# Sequence changes and predicted binding in a minibinder against a PepSY domain-containing protein

The target is a PepSY domain-containing protein from unclassified Paenibacillus; the chain shown may be one domain of it. The binder is a 63-residue minibinder.

Target sequence: MTLKTKIFMLAKGRLVQFDAVNYFRYYKQDFPLRPKLSPEEAAHKLNKMLQISGAPVLEVKDGDLVYAIPVKGIDLVRKIYINAINGDEEGFDYVT

Starting binder sequence: SEEERFSAFQSLFRLLKEGPKSEVSRRALSRFLSIGEKLKKNRSPTMRRIIKFLVKIVKALFQ

Structure prediction before any mutation:
């Protein structure tokens, strides 16, 4: 069984889960894991029409440290990605 | 209001995605596309991308 890689770390003094699968497999261990936003600050960046449906999880996505924020309120849209350093919207995840 | 406009957009999305391809669906498509253009104004980059994504799904269904 492959190692499960969700671990806890601190994001601006808040305990948060980090999904390290992509980090350990693809980006090497020298990628900085220093979020500048707390999960609450990242969640504040969401459009108000979206409802958070689960805890934000830190990930490395396309070279960025992001919060993957589970959401509901828009058909097919399942997650919003917020850059953990600058708060920029980095995309969304969906089903078809 | 913008909330009402987005609610109408989502209702039309569901109608067009799940409904038959009929004369009524063609009128609904025209309205859906029009509302989509109006919704893109004064929206965050991600919301604009989401709206474009939903429009793309519907357009693919009607070719």
């Amino acid at each position: 069984m492959t190692l499960k890689t969700k671990i806890f770390m601190l994001a601006k003094g808040r305990l948060v889960q980090f999904d390290a699968v992509n980090y350990f497999r693809y980006y090497k261990q020298d990628f900085p894991l220093r979020p500048k936003l707390s999960p609450e600050e990242a969640a504040h960046k969401l459009n108000k029409m979206l409802q958070i449906s689960g805890a934000p999880v830190l990930e490395v996505k396309d070279g960025d440290l992001v919060y993957a924020i589970p959401v509901k309120g828009i058909d097919l849209v399942r997650k919003i990605y917020i850059n953990a350093i600058n708060g920029d919207e980095e995309g969304f995840d969906y089903v078809t | 209001s913008e909330e009402e406009r987005f609610s109408a957009f989502q209702s039309l999305f569901r109608l067009l995605k799940e409904g038959p391809k009929s004369e009524v669906s063609r009128r609904a498509l025209s309205r859906f596309l029009s509302i989509g253009e109006k919704l893109k104004k004064n929206r965050s980059p991600t919301m604009r991308r989401i709206i474009k994504f939903l429009v793309k799904i519907v357009k693919a269904l009607f070719q």

All structures and binding outcomes in this note are computed; none is measured. Each trial alters the best design so far, called the running best, and is compared with it.

## The site

The target offers a largely greasy surface edged with acid. M49, L50, I74, L76, V77, I80, F92 and Y94 supply the hydrophobic part, D75, E89 and E90 the negative charge, and N47 a polar spot.

The binder has three helices, and in the starting design the first and third make nearly all the contact. On helix 1, F6 rests against the target's M49 and I74, F13 against D75 and L76, and K17 against L76. Q10 hydrogen-bonds through its side chain to the backbone of G73 and D75, and R14 forms a salt bridge with D75. On helix 3, M47 meets N47 and I74, I50 meets I74, V77 and F92, and F53 meets L76, F92 and Y94. Where the loop runs into helix 3, S44 and T46 hydrogen-bond to the target's E89.

## Trial 1: R to V at position 14

This mutation is on helix 1, where R14 lies against the target's D75 and pairs with its charge. The variant comes out behind the starting design in the prediction, by a plain margin, and the starting design remains the running best. The new V14 has no reliably predicted placement. A likely reason is that valine carries no charge and cannot replace the salt bridge with D75.

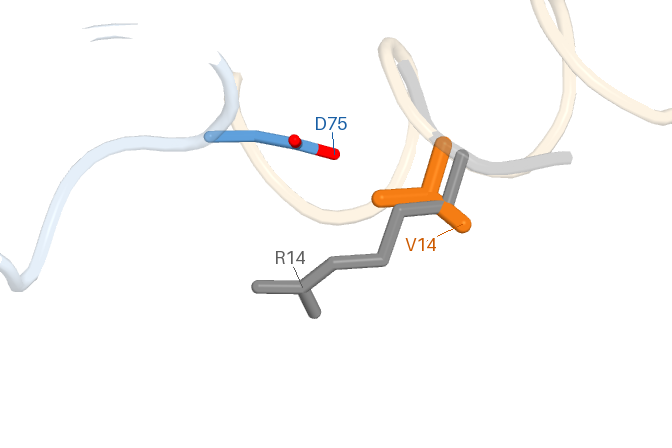
Close-up of R14V, with the old side chain in gray, the new one in orange and the target's D75 in blue. Dashes in these pictures mark polar contacts in a single prediction; the text counts only contacts that most of the models share.

## Trial 2: R to Q at position 49

R49 is on helix 3, making only marginal contact with the target's E90, G91 and F92. With glutamine there, the design comes out ahead in the prediction, plainly though not hugely, and becomes the running best. Q49 still only grazes G91 and F92, and the slight contact with E90 is gone. These contacts do not explain the gain, particularly as arginine's positive charge might have been expected to suit E90.

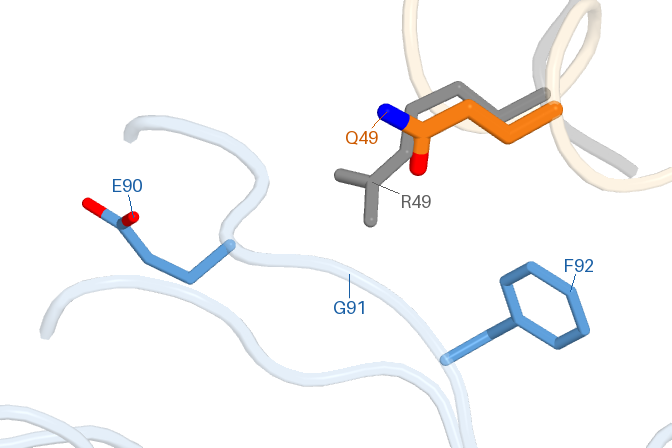
Close-up of R49Q beside the target's E90, G91 and F92.

## Trial 3: F to Y at position 53

F53, on helix 3, sits among the target's L76, F92 and Y94. The mutation keeps the aromatic ring and adds a hydroxyl group. The variant comes out far behind in the prediction, so the running best stands. Y53 cannot be placed with confidence, and its contacts are therefore unknown. The added polar group may be poorly suited to such a greasy setting.

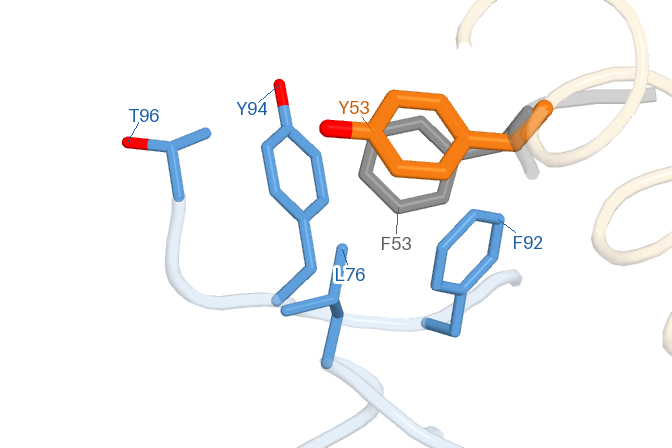
Close-up of F53Y, laid onto the earlier design's pose, with the target's L76, F92, Y94 and T96.

## Trial 4: L to Y at position 29, with P to L at position 45

L29 is on helix 2 and has no lasting contact with the target. P45 opens helix 3 and just reaches E89. Together the two mutations fall far behind the running best in the prediction and are not kept. Neither new residue has a dependable position in the model. The contacts leave the cause open, and the pair does not show which mutation does the harm.

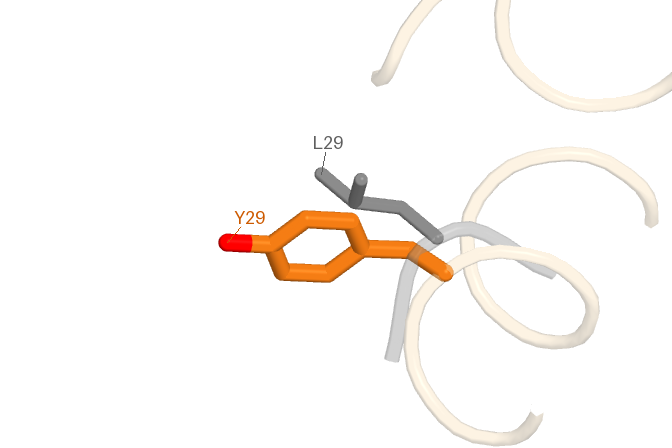
Close-up of L29Y, laid onto the earlier design's pose, with no target residue near enough to be drawn.

## Trial 5: E to W at position 2, with F to Y at position 53

E2, near the start of helix 1, lightly touches the target's M49; F53 again fills its place among L76, F92 and Y94. The double variant comes out far behind in the prediction, and the running best is unchanged. Neither W2 nor Y53 is placed reliably. F53Y alone also fell far behind, so the tyrosine could account for much of this result, while the effect of W2 stays unknown.

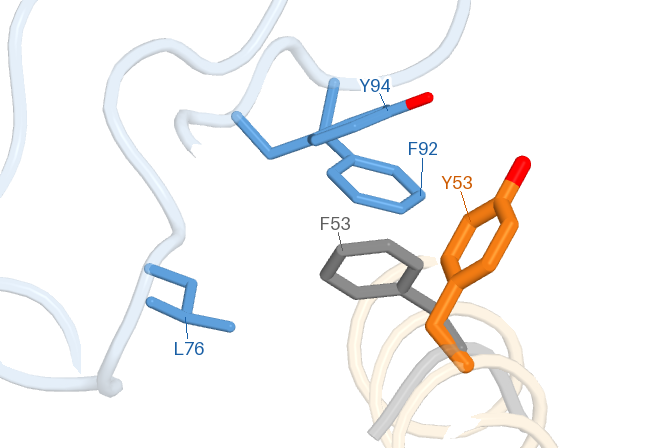
Close-up of F53Y, laid onto the earlier design's pose, with the target's L76, F92 and Y94.

## Trial 6: K to R at position 17, with L to Q at position 54

In the running best, K17 on helix 1 has no lasting contact, and L54 on helix 3 only brushes the target's I74, D75 and L76. With both mutations the design comes out far ahead in the prediction and becomes the running best.

R17 now lies against L76, and the side chain of Q54 hydrogen-bonds to the backbone of D75. Elsewhere, E3 settles on M49 and Q10 on I74, though Q10 gives up its hydrogen bonds to G73 and D75. R14 keeps its salt bridge with D75 but loses its packing there, and E18 comes near D75 with a like charge. The new polar contact at Q54, which leucine's side chain could not make, may contribute, but the two mutations are not separated.

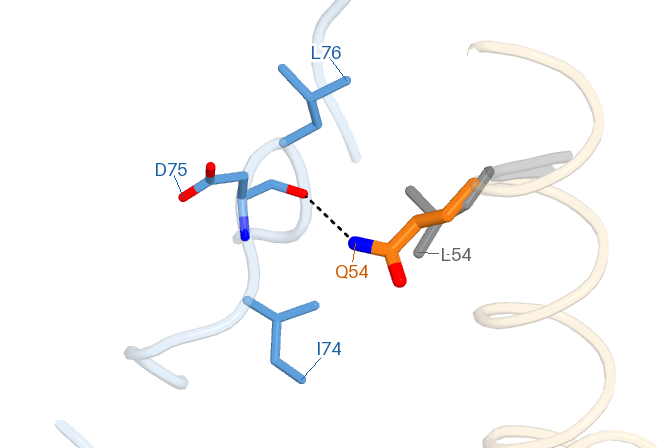
Close-up of L54Q beside the target's I74, D75 and L76.

## Trial 7: R to V at position 14, with T to V at position 46

R14 holds its salt bridge with D75. T46, early in helix 3, lies against the target's I80, E89 and F92 and hydrogen-bonds to E89 through both its backbone and its side chain. The double variant comes out far behind in the prediction, leaving the running best in place. Neither valine has a trustworthy position. Both replacements remove side-chain polarity facing an acidic residue, which may be costly, but the trial cannot divide the loss between them.

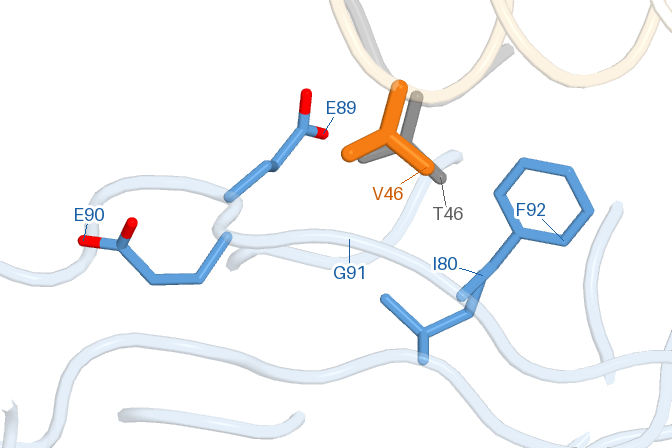
Close-up of T46V beside the target's I80, E89, E90, G91 and F92.

## Trial 8: A to L at position 28, with P to L at position 45

A28 sits on helix 2, without lasting target contact, and P45 only just meets E89. This pair, too, lands far behind the running best in the prediction and is dropped. The model gives no dependable placement for L28 or L45. As A28 does not touch the target, its larger replacement might disturb the binder's own packing, but the contacts cannot show this, and L45 is an equally open suspect.

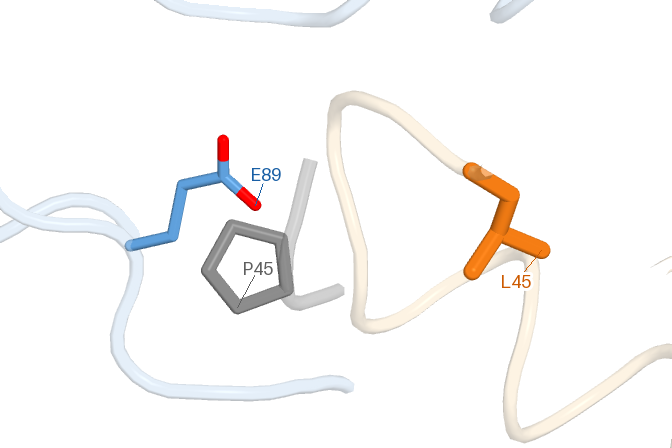
Close-up of P45L, laid onto the earlier design's pose, with the target's E89.

## Trial 9: E to A at position 3, with T to V at position 46

E3 on helix 1 rests against the target's M49, while T46 contacts I80, E89 and F92 and holds its two kinds of hydrogen bond to E89. With both changed, the design comes out far behind in the prediction, and the running best is retained.

A3 now hardly reaches M49. V46 keeps I80, E89 and its backbone hydrogen bond, and touches G91 in place of F92, but its side chain can no longer hydrogen-bond to E89. Q54 also loses its bond to the backbone of D75. The smaller alanine and the nonpolar valine are both plausible causes, and neither is isolated.

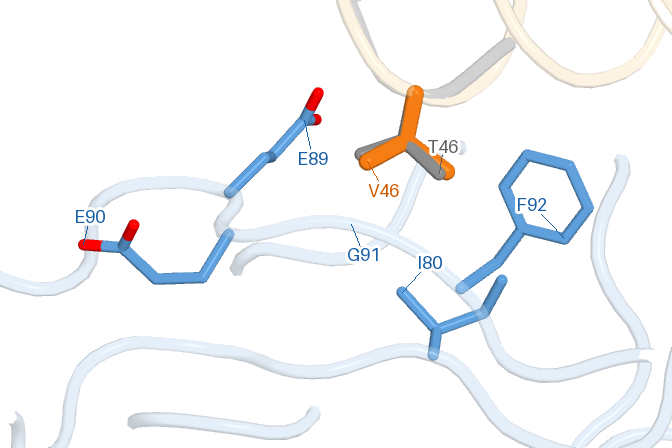
Close-up of T46V beside the target's I80, E89, E90, G91 and F92.

## Trial 10: Q to F at position 49

Q49, which came in with an earlier trial, now rests against the target's F92. Replacing it with phenylalanine puts the design far behind in the prediction, and glutamine stays. Despite its size, F49 makes weaker contact with F92 than Q49 did, and the hydrogen bond from Q54 to the backbone of D75 disappears. The bulky, rigid ring may simply fit poorly here.

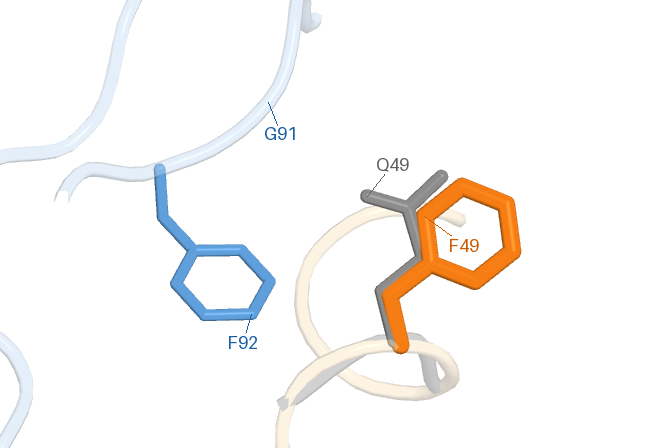
Close-up of Q49F beside the target's G91 and F92.

## Trial 11: T to V at position 46

Here the mutation at T46 is made alone. The threonine touches I80, E89 and F92 and hydrogen-bonds to E89 through backbone and side chain. The variant comes out far behind in the prediction, so the running best carries on unchanged.

V46 keeps the backbone hydrogen bond and the contacts with E89 and F92, gains G91 and loses I80. Further off, E2 leaves M49, N42 loses a hydrogen bond to the target's N47, and E18 is no longer close to D75. Valine is close to threonine in size but has no hydroxyl, so the lost side-chain hydrogen bond to E89 is a reasonable suspect.

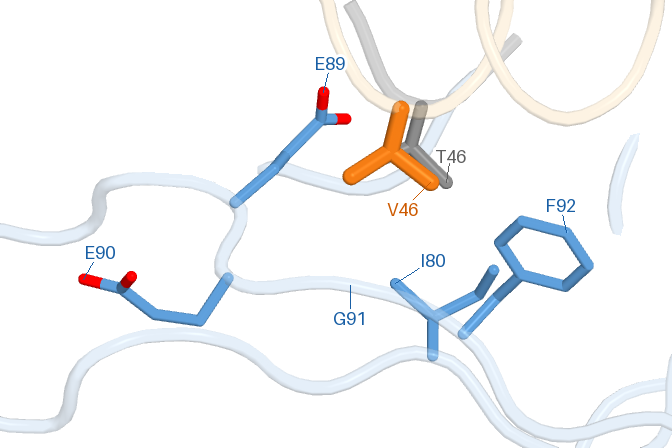
Close-up of T46V, made alone, beside the target's I80, E89, E90, G91 and F92.

## Trial 12: F to V at position 6, with Q to N at position 10

Both residues are on helix 1: F6 covers the target's M49 and I74, and Q10 also rests on I74. The double variant comes out far behind in the prediction and is set aside. Neither V6 nor N10 is confidently placed. Both new side chains are smaller, so they may fill less of the space around I74, though their separate effects are unknown.

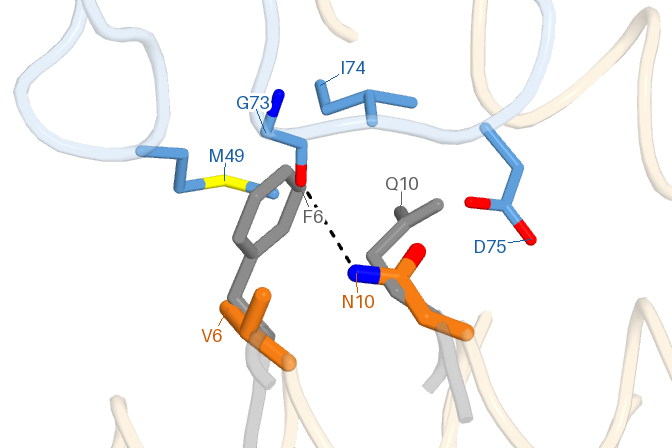
Close-up of F6V and Q10N beside the target's M49, G73, I74 and D75.

## Trial 13: I to V at position 51

I51 is on helix 3 but has no lasting contact with the target. Trimming it to valine leaves the design behind in the prediction, by a plain rather than a large margin, and the running best holds. V51 does not meet the target either, so the interface contacts do not explain the loss. The slightly smaller side chain may pack less well within the binder itself.

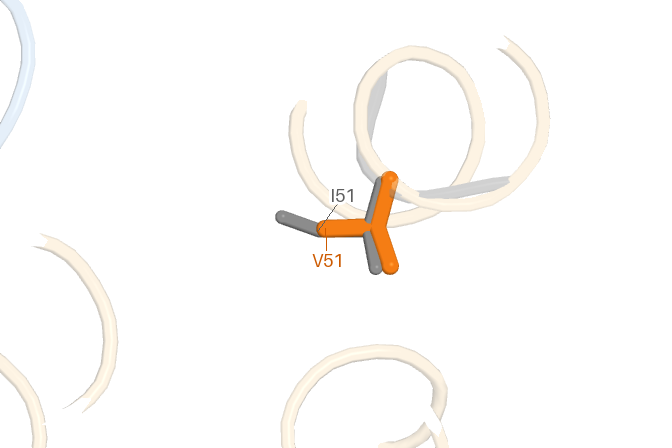
Close-up of I51V, with no target residue near enough to be drawn.

## Trial 14: S to Y at position 44, with Q to F at position 49

S44, in the loop before helix 3, hydrogen-bonds to the target's E89, and Q49 lies against F92. The pair comes out far behind in the prediction; the running best is kept. Neither aromatic residue has a reliable position. F49 alone also fell far behind, so it may explain much of the loss, and whether Y44 adds to it cannot be told.

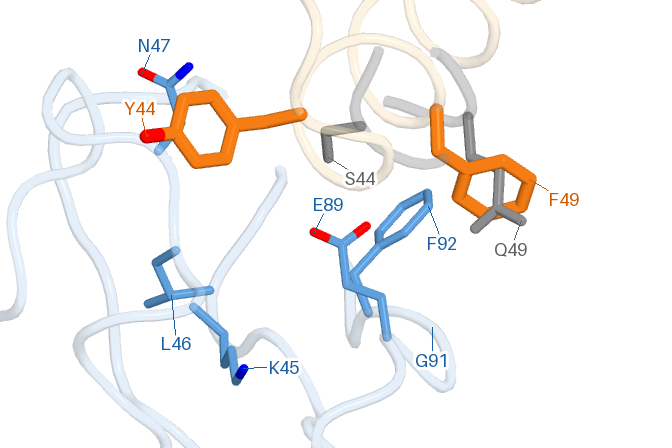
Close-up of S44Y and Q49F beside the target's K45, L46, N47, E89, G91 and F92.

## Trial 15: F to H at position 13, with R to V at position 17

F13 contacts the target's D75 and L76 from helix 1, and R17, one turn further along, also lies on L76. With both mutated, the design drops far behind in the prediction and is not adopted. H13 and V17 both lack a dependable placement. Histidine is more polar than phenylalanine and valine is shorter than arginine, so cover over L76 may suffer, but the blame cannot be assigned.

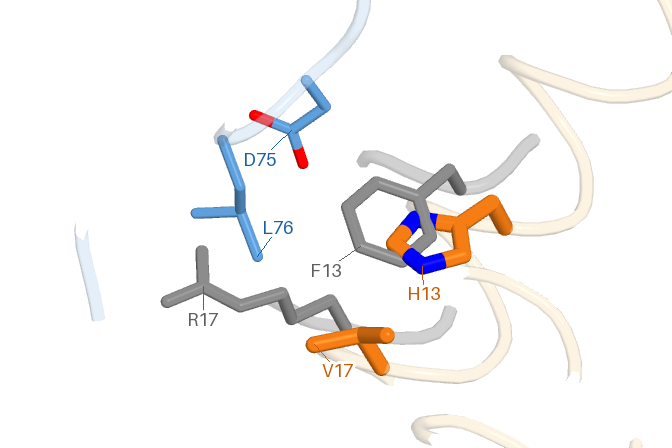
Close-up of F13H and R17V beside the target's D75 and L76.

## Trial 16: F to W at position 13, with F to M at position 53

F13 rests on D75 and L76; F53 touches L76, F92 and Y94. The double variant comes out far behind in the prediction, and both phenylalanines remain.

W13 still reaches D75 and L76, but M53 touches only F92 and Y94. R14 now rests on D75 and I57 on Y94, while E3 loses M49, R17 loses L76 and Q49 loses F92. Methionine lacks the aromatic ring of F53, which may weaken this patch, though the larger tryptophan could equally be at fault.

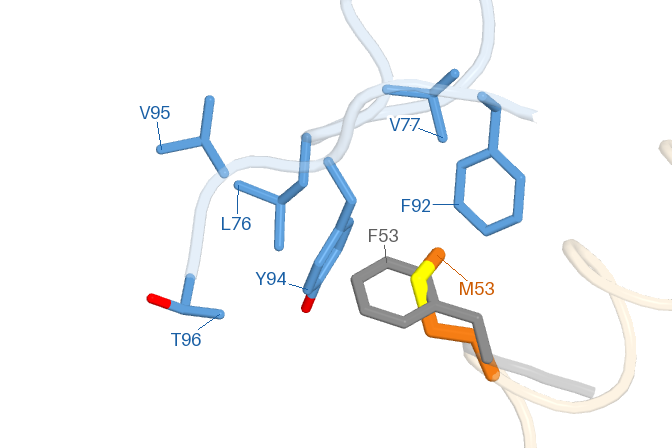
Close-up of F53M beside the target's L76, V77, F92, Y94, V95 and T96.

## Trial 17: Q to H at position 10, with F to L at position 13

These helix 1 residues are neighbors at the interface, Q10 on the target's I74 and F13 on D75 and L76. The pair comes out far behind in the prediction, and the running best is untouched. The model places neither H10 nor L13 reliably. Leucine is greasy but smaller than phenylalanine and has no ring, a possible cause that the histidine prevents from being isolated.

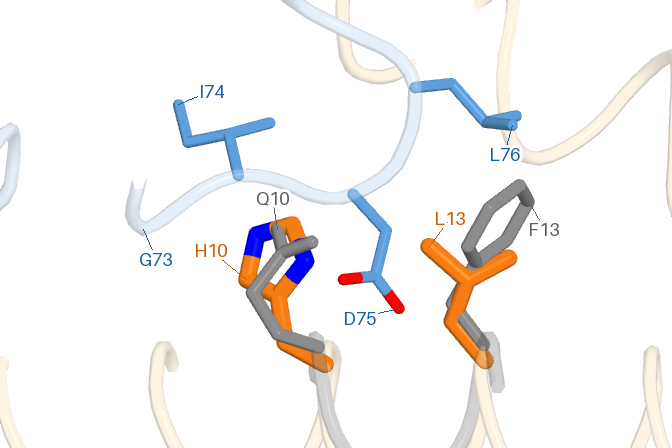
Close-up of Q10H and F13L beside the target's G73, I74, D75 and L76.

## Trial 18: F to W at position 6, with M to N at position 47

F6 sits on the target's M49 and I74, and the binder's M47 on the target's N47 and L50. This variant comes out behind in the prediction, by a plain margin, and is not carried forward.

W6 keeps both contacts and adds L50. The binder's new N47 hydrogen-bonds to the target's N47 but gives up L50. E3 also leaves M49, and N42 loses its hydrogen bond to the target's N47. Polar asparagine may suit the greasy side of this spot less well than methionine, but the pair is not separated.

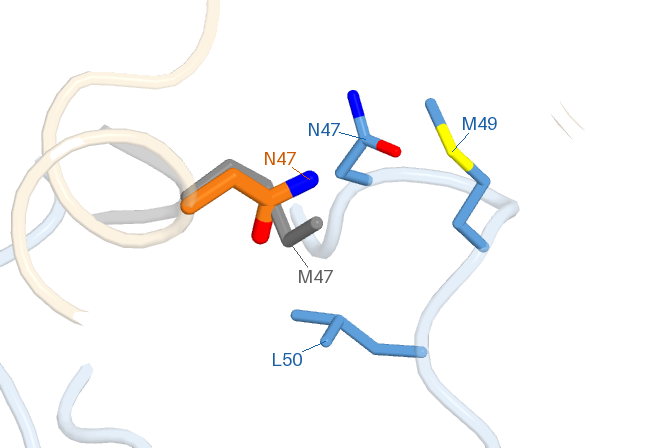
Close-up of M47N beside the target's N47, M49 and L50.

## Trial 19: P to L at position 45, with T to V at position 46

P45 barely meets the target's E89. T46 lies on I80, E89 and F92, with backbone and side-chain hydrogen bonds to E89. Made together, the two mutations come out ahead in the prediction, by a plain margin, and give the new running best.

L45 now hydrogen-bonds to E89 through its backbone. V46 loses both of its own hydrogen bonds to E89 but rests on I80, E89 and G91. Proline's ring limits backbone hydrogen bonding in a way leucine does not, so L45 may make up for part of what V46 gives up. The gain belongs to the pair, since V46 alone fell far behind.

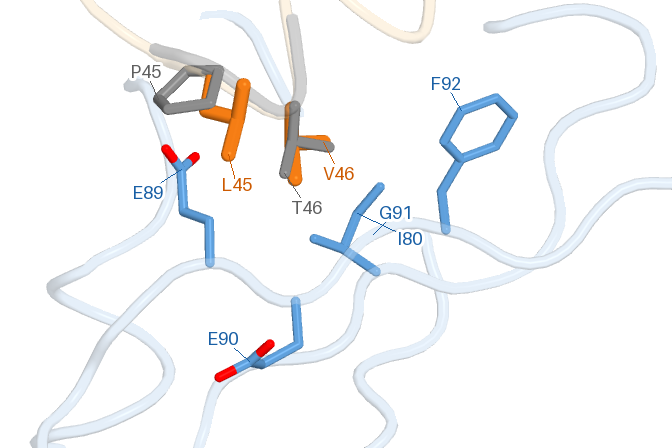
Close-up of P45L and T46V beside the target's I80, E89, E90, G91 and F92.

## The final design

The last variant is the best overall, and its prediction is far ahead of the starting design. It carries K17R, P45L, T46V, R49Q and L54Q, and its predicted interface is confident.

Final binder sequence: SEEERFSAFQSLFRLLREGPKSEVSRRALSRFLSIGEKLKKNRSLVMRQIIKFQVKIVKALFQ

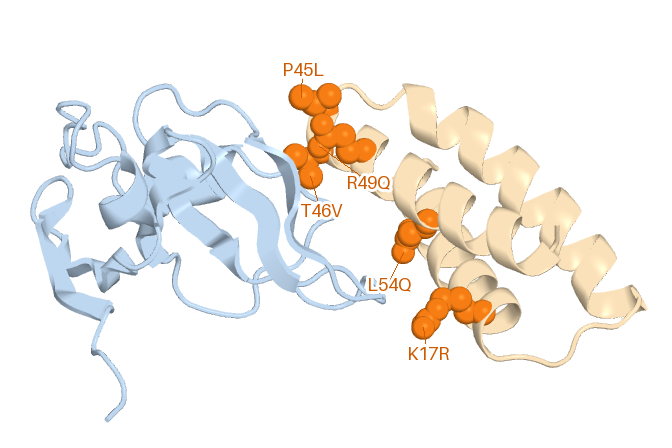
The whole final complex, with the target in pale blue, the binder in pale orange and the side chains that differ from the start as orange spheres.

## What this target wants from a binder

The predictions favor two helices that lay greasy side chains over the target's hydrophobic surface, with polar or charged groups at its acidic edge.

Position 53 has the clearest demand. Phenylalanine is favored against L76, F92 and Y94; tyrosine alone falls far behind, and methionine does no better in a pair. Phenylalanine is also the safer choice at 13 and 6, though every replacement there came with a second mutation. I50 spans I74, V77 and F92 and was never varied. Methionine at 47 suits the mixed surface of N47, M49 and L50, but its one replacement was also paired.

Near D75, position 14 calls for a positive charge, as valine alone costs predicted binding. Arginine at 17, over L76, and glutamine at 54, bonded to the backbone of D75, arrived together in a large gain, so their shares are unknown. Glutamine at 10 is worth keeping, with the same doubt about its paired replacements.

At 49, glutamine is favored over both arginine and phenylalanine, each tested singly. Positions 45 and 46 should be treated as a unit: leucine with valine is favored, whereas valine beside the original proline is not. S44 keeps a hydrogen bond to E89, and its only replacement was paired.

What to avoid, then, is a polar group on the ring at 53, loss of charge at 14, a bulky ring at 49, and valine at 46 without its partner. Residues that do not touch the target also deserve care: trimming I51 costs predicted binding, and the changes at 28 and 29 appeared only in pairs that fell far behind.